# Walking Through Changes to a Minibinder Against a Clostridial Surface Protein

The target was an MSCRAMM family protein from *Clostridium perfringens*.

Target sequence: EGLDKGKSFEFVSTDKEQEFTLKAGKYEFVETQAPKGYELNKEVGKFEITKEGQVVKCSVKDKATTGKLLIKKVDIATGKEVPGAKIKITCTEGLDKGKSFEFVSTDKEQEFTLKAGQYEFVETQAPKGYELNKEVGKFEITKEGQVVKCDVKDKATTGKLLIKKVDVATG

Starting binder sequence: SPMPFQFGNEPIPLRKARVEMRREKGKKGETVYRIYLFAGGKVYEIYESESKERAENVLDALESIVEEREKEYEEEDRREKQ

This is the structural model for those sequences.
């Protein structure tokens, strides 16, 4: 027969459509290396070229590598969760580099699904009755399904009362 | 673009958002305080507590965020008109 059989085709993926001129035949393709921050797509693609001037369009879809952050805001002395803090999380390296989000602490540990990368978090506002924690927290997600746990710890604001009993008649 | 508020895995843009605390009843008739966020035509129940003080802490933080984002959206809108 005049057609090629079972030929393999490889290329480097980009965000732009690429054009290749191929002889008539049946083709298979597979992604052999995922872009950084993505899971390898193991699906085998297939197409066939049978006619002069035929155009076949294909795509390869990759899922970004993700993990989970479990984060809670606690009183440093008691370890109990403290609602009402404002916390900002920023991606410093990875697919979401430069992106940030903000959340408010509650009395439960909170869970966020994040793409692989390096992250920083800061408390931007302490809950009423607490001193602001000025530390910059850091964590990293490097593997699909990774779980990272972080705490934001605040000291409760304190003051002193000096109190004295006096005799009503003398002062 | 202004930073979204994150509720679980949902990023919520806070353009023209508002928040309310409501005094409500729980399943056993107990008084509870619930915090609602209104944004993008949706209503989110962010938090509930039997403690008014704890709910007020969450309310205060959310109101602060809403005010900041509204200011940021106003600034962005002004720049885009030029």

All structures and binding outcomes here were computed with a model; none were measured in the laboratory.

## Step 1: N9T

The starting design served as the first current lead. Its N9, in a binder loop, used its side chain to hydrogen-bond both the backbone and the side chain of the target's T113, and also packed against that residue. The change put threonine there.

By the model's reckoning, the N9T variant was a weaker binder than the current lead, which stayed in place. The model could not place T9 with confidence, so its contacts are unknown. A likely reason is that threonine lacks the amide group asparagine offered to T113.

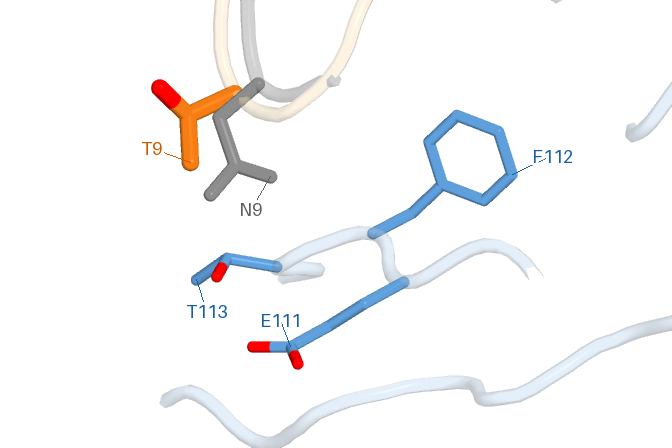
Close-up of N9T, with the old side chain in gray, the new one in orange and the target's E111, F112 and T113 in blue. Here and below, any dashes link polar atoms that lie close in one sampled model; a bond that most other predictions lack is treated as absent in the text.

## Step 2: V58K + I65Y

Both residues sat on the binder's first helix. V58 made only slight contact with the target's P83, G84, V104 and S105, while I65 packed against K86 and E102. Lysine replaced the first and tyrosine the second.

The predicted effect of V58K + I65Y on target engagement was a large reduction relative to the current lead, which was kept. Neither new side chain had a reliable modelled position. Tyrosine's extra bulk may have fitted poorly beside K86 and E102, but the pair was tested together, so the blame can't be divided.

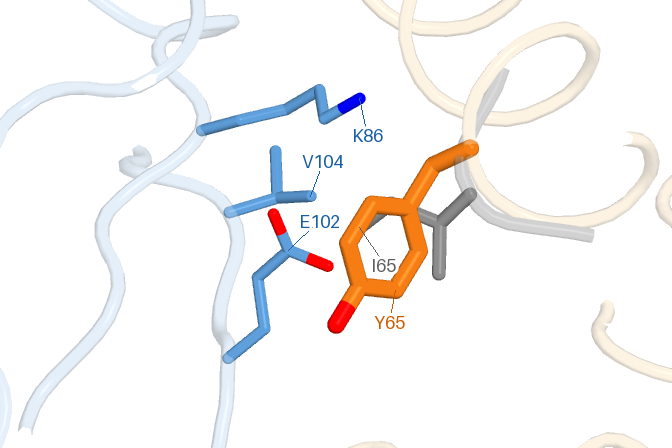
Close-up of I65Y, laid onto the earlier design's pose, with the target's K86, E102 and V104.

## Step 3: N9F + A61G

N9 came up again, with its hydrogen bonds to the target's T113. A61, on the first helix, packed against the target's G84 and V104. The changes were phenylalanine at 9 and glycine at 61.

With N9F + A61G in place, the binder was predicted to underperform the current lead by a wide margin, and the lead was unchanged. The new contacts could not be modelled with confidence. Phenylalanine can't make asparagine's side-chain hydrogen bonds, and glycine has no side chain to pack; either loss could have contributed.

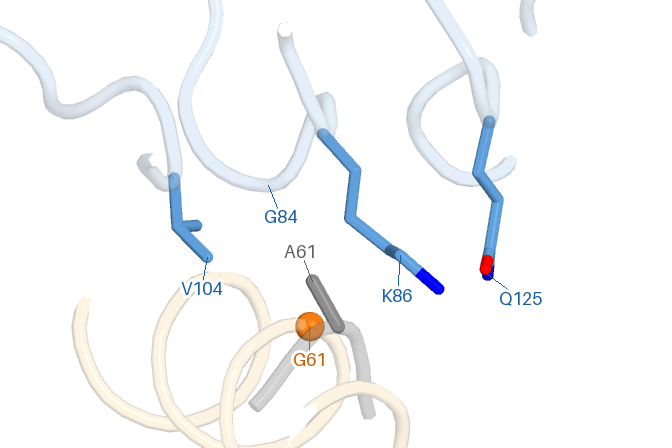
Close-up of A61G, with the target's G84, K86, V104 and Q125.

## Step 4: F5W + A61N

F5, on the binder's first strand, packed against the target's F103 and V104. A61 packed against G84 and V104, as before. Tryptophan went in at 5 and asparagine at 61.

On these predictions, I'd call F5W + A61N a clear loser for binding the target, far behind the current lead, which carried on. With no trustworthy pose, the contacts don't explain the result. Both new side chains were larger than the old ones, so crowding is a reasonable guess.

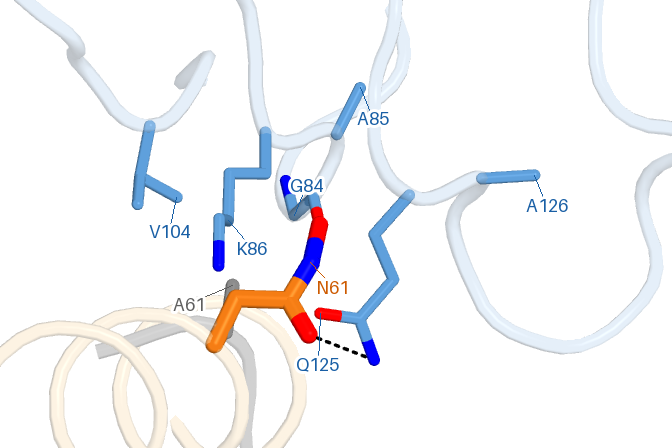
Close-up of A61N, with the target's G84, A85, K86, V104, Q125 and A126.

## Step 5: N57R

N57, on the first helix, lay at the edge of the interface, with only light contact to the target's P83, G84 and K128. The change was to arginine.

The binder with N57R should, by prediction, bind the target more avidly than the current lead, so N57R was carried forward. In the model, R57's side chain hydrogen-bonded the backbone of the target's K128. The binder's R54 also gained a hydrogen bond to the backbone of E81. Arginine's longer, polar side chain probably made the reach to K128 possible.

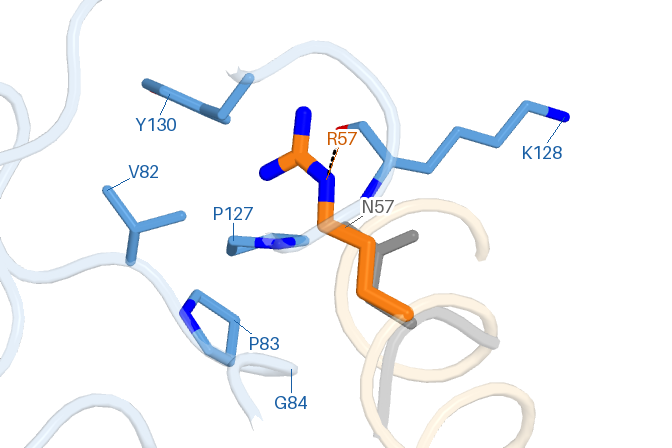
Close-up of N57R, with the target's V82, P83, G84, P127, K128 and Y130.

## Step 6: V58H

In the new lead, V58 packed against the target's P83. This change replaced it with histidine.

By the model's reckoning, the V58H variant was about as good a binder as the current lead, which was retained. H58 packed against the target's V104 instead of P83, while the binder's L62 lost its own contact with V104. One contact may simply have been traded for another.

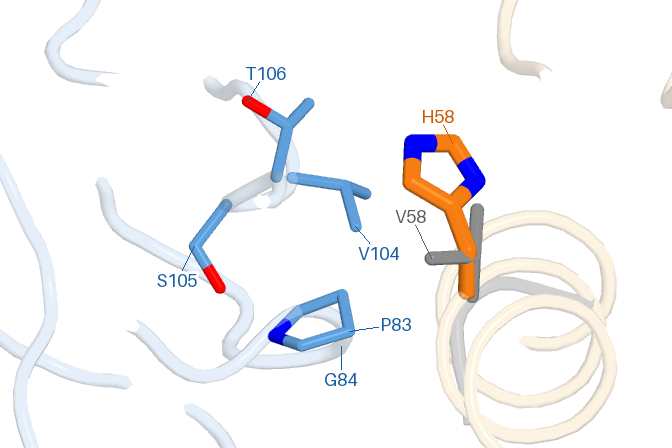
Close-up of V58H, with the target's P83, G84, V104, S105 and T106.

## Step 7: Y47D

Y47, on the binder's fourth strand, packed against the target's P83, T106 and D107, and hydrogen-bonded D107. Aspartate took its place.

The predicted effect of Y47D on target engagement was a reduction relative to the current lead, which stayed. D47 kept only its contact with T106. The binder's R54, R57 and V58 picked up some new packing nearby, evidently not enough to compensate. Aspartate lacks tyrosine's aromatic ring and puts a negative charge near the target's own D107, which probably hurt.

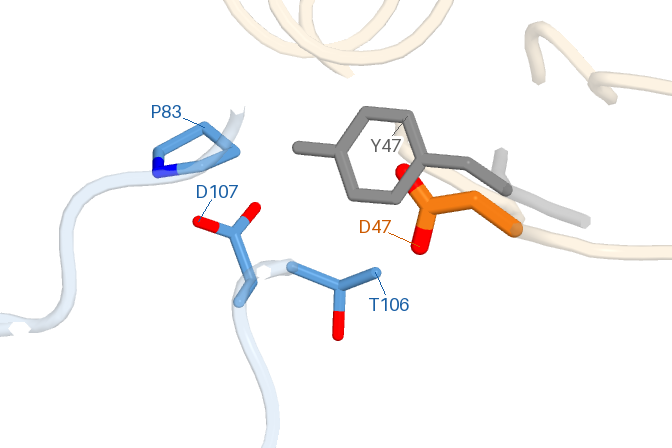
Close-up of Y47D, with the target's P83, T106 and D107.

## Step 8: M3Q + S64L

M3, in a binder loop, packed against the target's K88, S100, F101 and E102. S64, on the first helix, hydrogen-bonded K86 and Q125. The changes were glutamine at 3 and leucine at 64.

With M3Q + S64L in place, the binder was predicted to fall far short of the current lead, which was left alone. The model gave no dependable view of either new side chain. Leucine can't form the hydrogen bonds serine made, and glutamine is more polar than methionine, but the pair leaves their shares unknown.

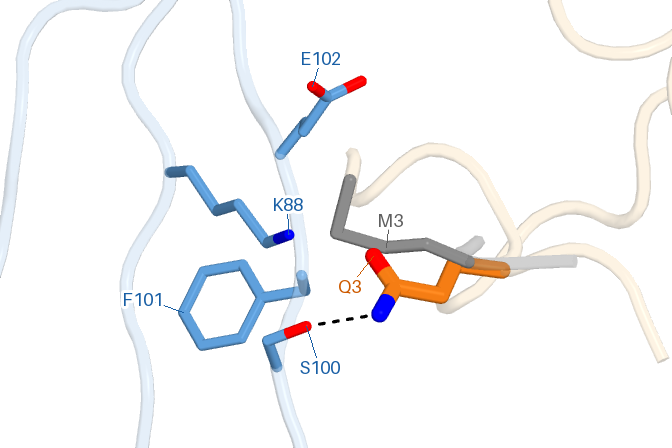
Close-up of M3Q, with the target's K88, S100, F101 and E102.

## Step 9: Q6R + Y47W

Q6, on the first strand, packed against the target's F101 and F112, and its backbone hydrogen-bonded the backbone of E102. Y47 had the contacts described in Step 7. Arginine replaced Q6 and tryptophan replaced Y47.

Going by the prediction, I'd call Q6R + Y47W a loser for binding the target, and the current lead stood. Both new residues kept the contacts of the old ones, and the binder's N9 gained packing on F112. However, R54 lost its salt bridge with the target's D107 and its hydrogen bond to E81's backbone. Those losses may explain the drop, though which change caused them is unclear.

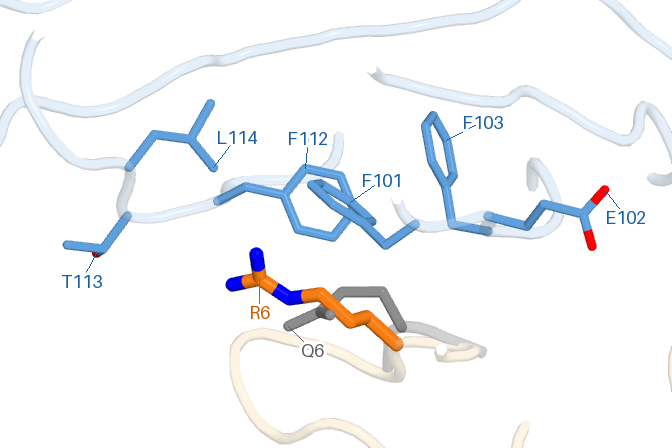
Close-up of Q6R, with the target's F101, E102, F103, F112, T113 and L114.

## Step 10: Q6L + R57N

Q6 still had its packing and backbone hydrogen bond, and R57 its hydrogen bond to the backbone of the target's K128. Leucine went in at 6, and position 57 returned to asparagine.

The binder with Q6L + R57N should, by prediction, bind the target about as avidly as the current lead, which was kept. L6 held all of Q6's contacts, N9 gained packing on F112, and N57 fell back to light contact. Since N57 had ranked lower in Step 5, L6 may have made up the difference.

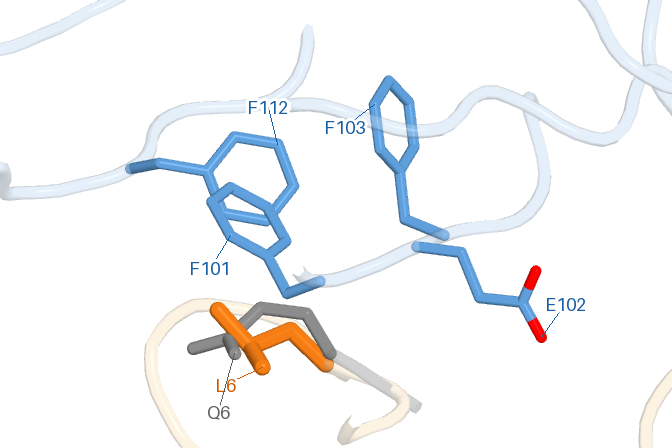
Close-up of Q6L, with the target's F101, E102, F103 and F112.

## Step 11: S64Y

S64 hydrogen-bonded the target's K86 and Q125. This time it was changed alone, to tyrosine.

By the model's reckoning, the S64Y variant was a far weaker binder than the current lead, which remained. Y64 could not be placed with confidence. Tyrosine has a hydroxyl too, so its much greater size is the likelier problem.

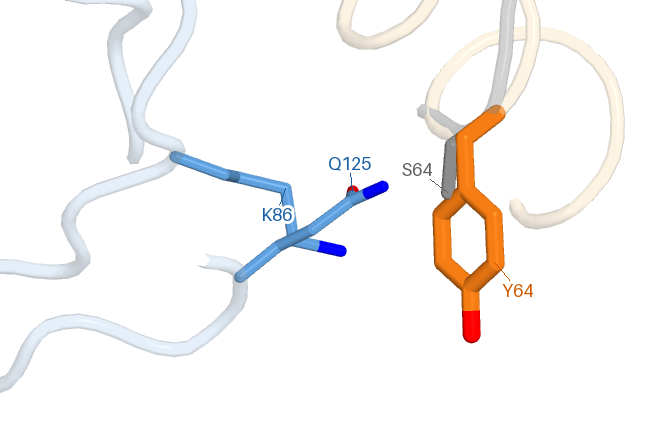
Close-up of S64Y, with the target's K86 and Q125.

## Step 12: N9F

Phenylalanine returned at position 9, now without a partner change. N9 was still hydrogen-bonding and packing against the target's T113.

The predicted effect of N9F on target engagement was a reduction relative to the current lead, which was not replaced. F9 still packed against T113, but both hydrogen bonds were gone. Their loss probably outweighed whatever the aromatic ring offered.

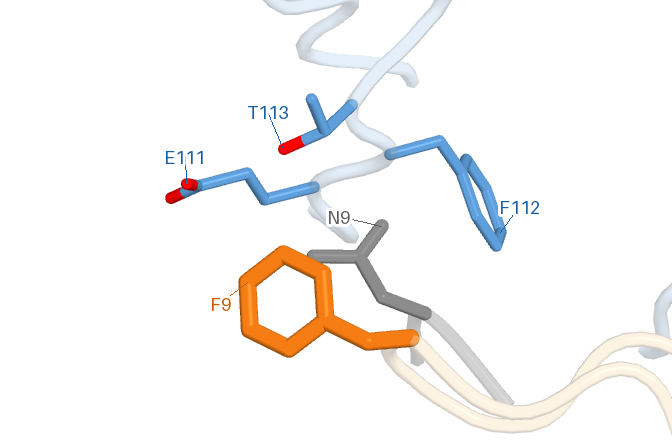
Close-up of N9F, with the target's E111, F112 and T113.

## Step 13: M3S

M3 packed against the target's K88, S100, F101 and E102. Serine replaced it.

With M3S in place, the binder was predicted to underperform the current lead, which was retained. S3 made only glancing contact with S100. Elsewhere, P4 lost its backbone hydrogen bond with E102, A61 its packing on K86, and I65 its packing on E102. Serine was probably too short to fill methionine's place.

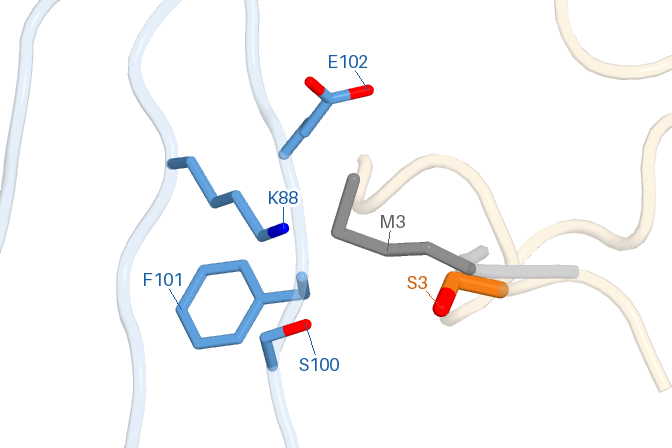
Close-up of M3S, with the target's K88, S100, F101 and E102.

## Step 14: A61V

In the current lead, A61 packed against the target's G84, K86 and V104. The change was to valine, only slightly larger.

On the model's evidence, I'd call A61V a loser for binding the target, and the lead did not change. V61 kept those contacts and added Q125; F5 and N9 also gained packing. But S64 lost its hydrogen bond to K86. The added bulk may have disturbed that neighboring bond.

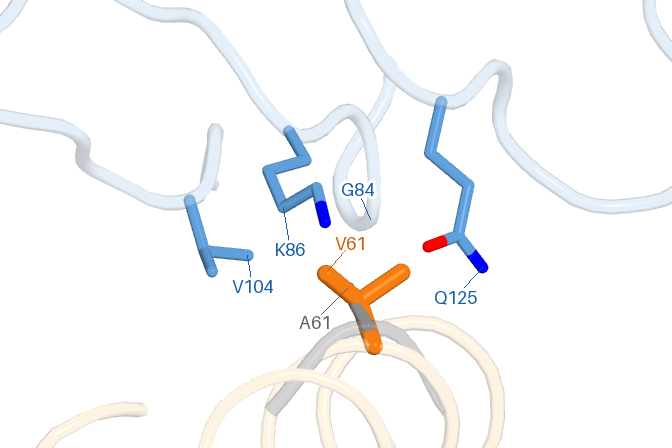
Close-up of A61V, with the target's G84, K86, V104 and Q125.

## Step 15: V58T + L62D

V58 packed against the target's P83, and L62, farther along the same helix, against V104. Threonine and aspartate replaced them.

The binder with V58T + L62D should, by prediction, bind the target far less avidly than the current lead, which stayed. No confident contacts emerged for either residue. Setting a charged aspartate against nonpolar V104 is a plausible cause, though V58T was not tested separately.

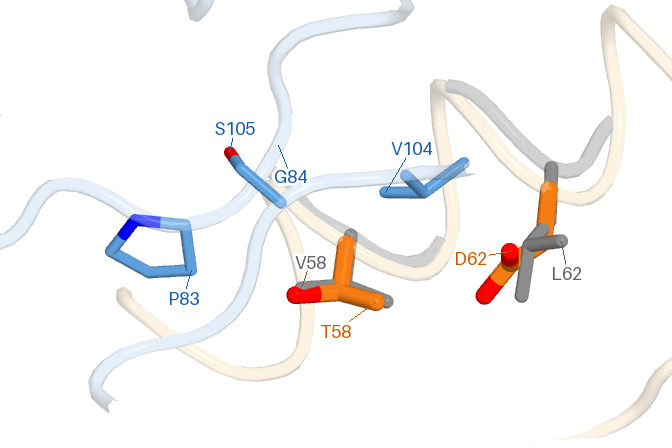
Close-up of V58T + L62D, with the target's P83, G84, V104 and S105.

## Step 16: Q6K

Q6 packed against the target's F101 and F112 and held its backbone hydrogen bond with E102. Lysine was substituted, alone.

By the model's reckoning, the Q6K variant was a stronger binder than the current lead, and it became the new one. K6 kept every contact of Q6, and N9 gained packing on F112. That same gain had accompanied the weaker pair in Step 9, so the contacts don't really explain the improvement. Lysine's positive charge near E102 may have helped, but no salt bridge was modelled.

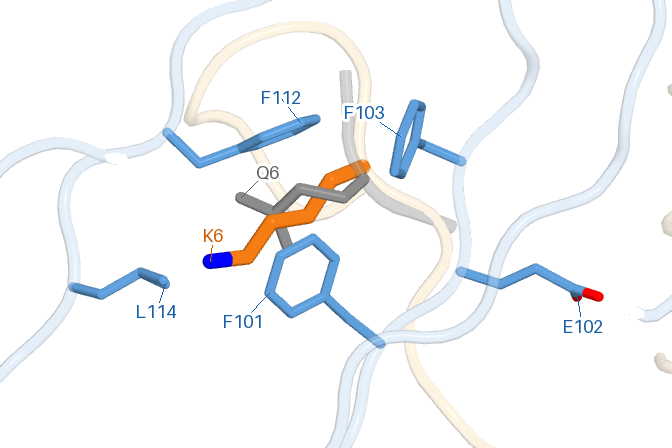
Close-up of Q6K, with the target's F101, E102, F103, F112 and L114.

## Step 17: P4A + I65V

P4, on the first strand, made a backbone hydrogen bond with the target's E102. I65 packed against K86 and E102. The changes were alanine at 4 and valine at 65.

The predicted effect of P4A + I65V on target engagement was an improvement relative to the current lead, so both changes were adopted. A4 kept the backbone hydrogen bond and added packing on F101, while V65 kept K86 but lost E102. The new F101 contact may have helped; the two changes were never separated.

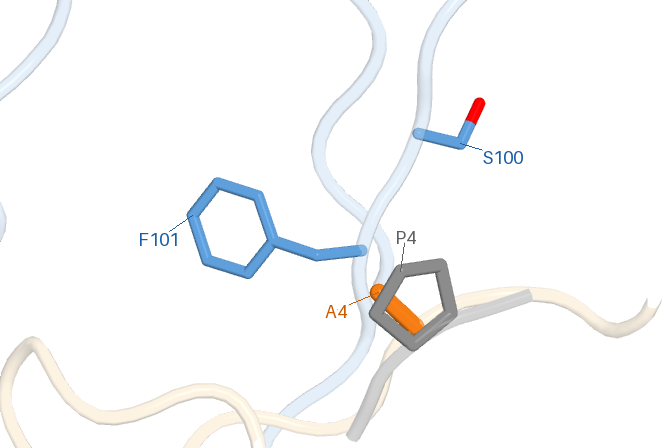
Close-up of P4A, with the target's S100 and F101.

## The final design

The best design overall was the one from Step 17, carrying P4A, Q6K, N57R and I65V. It was predicted to bind far better than the starting design.

Final binder sequence: SPMAFKFGNEPIPLRKARVEMRREKGKKGETVYRIYLFAGGKVYEIYESESKERAERVLDALESVVEEREKEYEEEDRREKQ

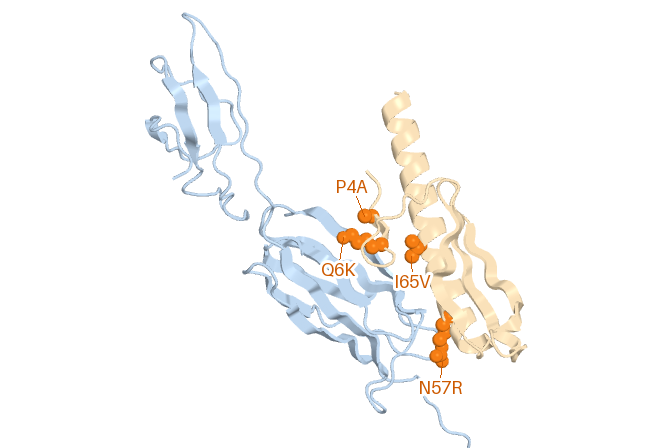
The whole final complex, with the target in pale blue, the binder in pale orange, and the side chains that differ from the start as orange spheres.

## What this target wants from a binder

The predictions favor a first strand that keeps its backbone pairing with the target's E102 and packs against F101 and F112. Lysine did best at position 6; leucine looked workable, and arginine remains unresolved because it was tested only alongside Y47W. Alanine at 4 and valine at 65 are supported only as a pair.

Beside that strand, position 3 favors methionine's long, nonpolar side chain over short serine. Position 9 favors asparagine, which hydrogen-bonds T113; threonine and phenylalanine both ranked lower on their own.

On the helix, positions 61 and 64 favor small residues: alanine and serine. Valine at 61 and tyrosine at 64 each lowered the prediction alone. Glycine and asparagine at 61, and leucine at 64, appeared only in losing pairs. Position 57 favors arginine, which can reach K128's backbone. Position 58 tolerated histidine, while its lysine and threonine results are clouded by partner changes.

At the far edge, position 47 favors tyrosine, which both packs and hydrogen-bonds near D107. An acid there is best avoided. The binder's R54, E68 and R69 formed salt bridges with the target's D107, K86 and E102; they were never changed, so their importance is inferred from the modelled contacts alone.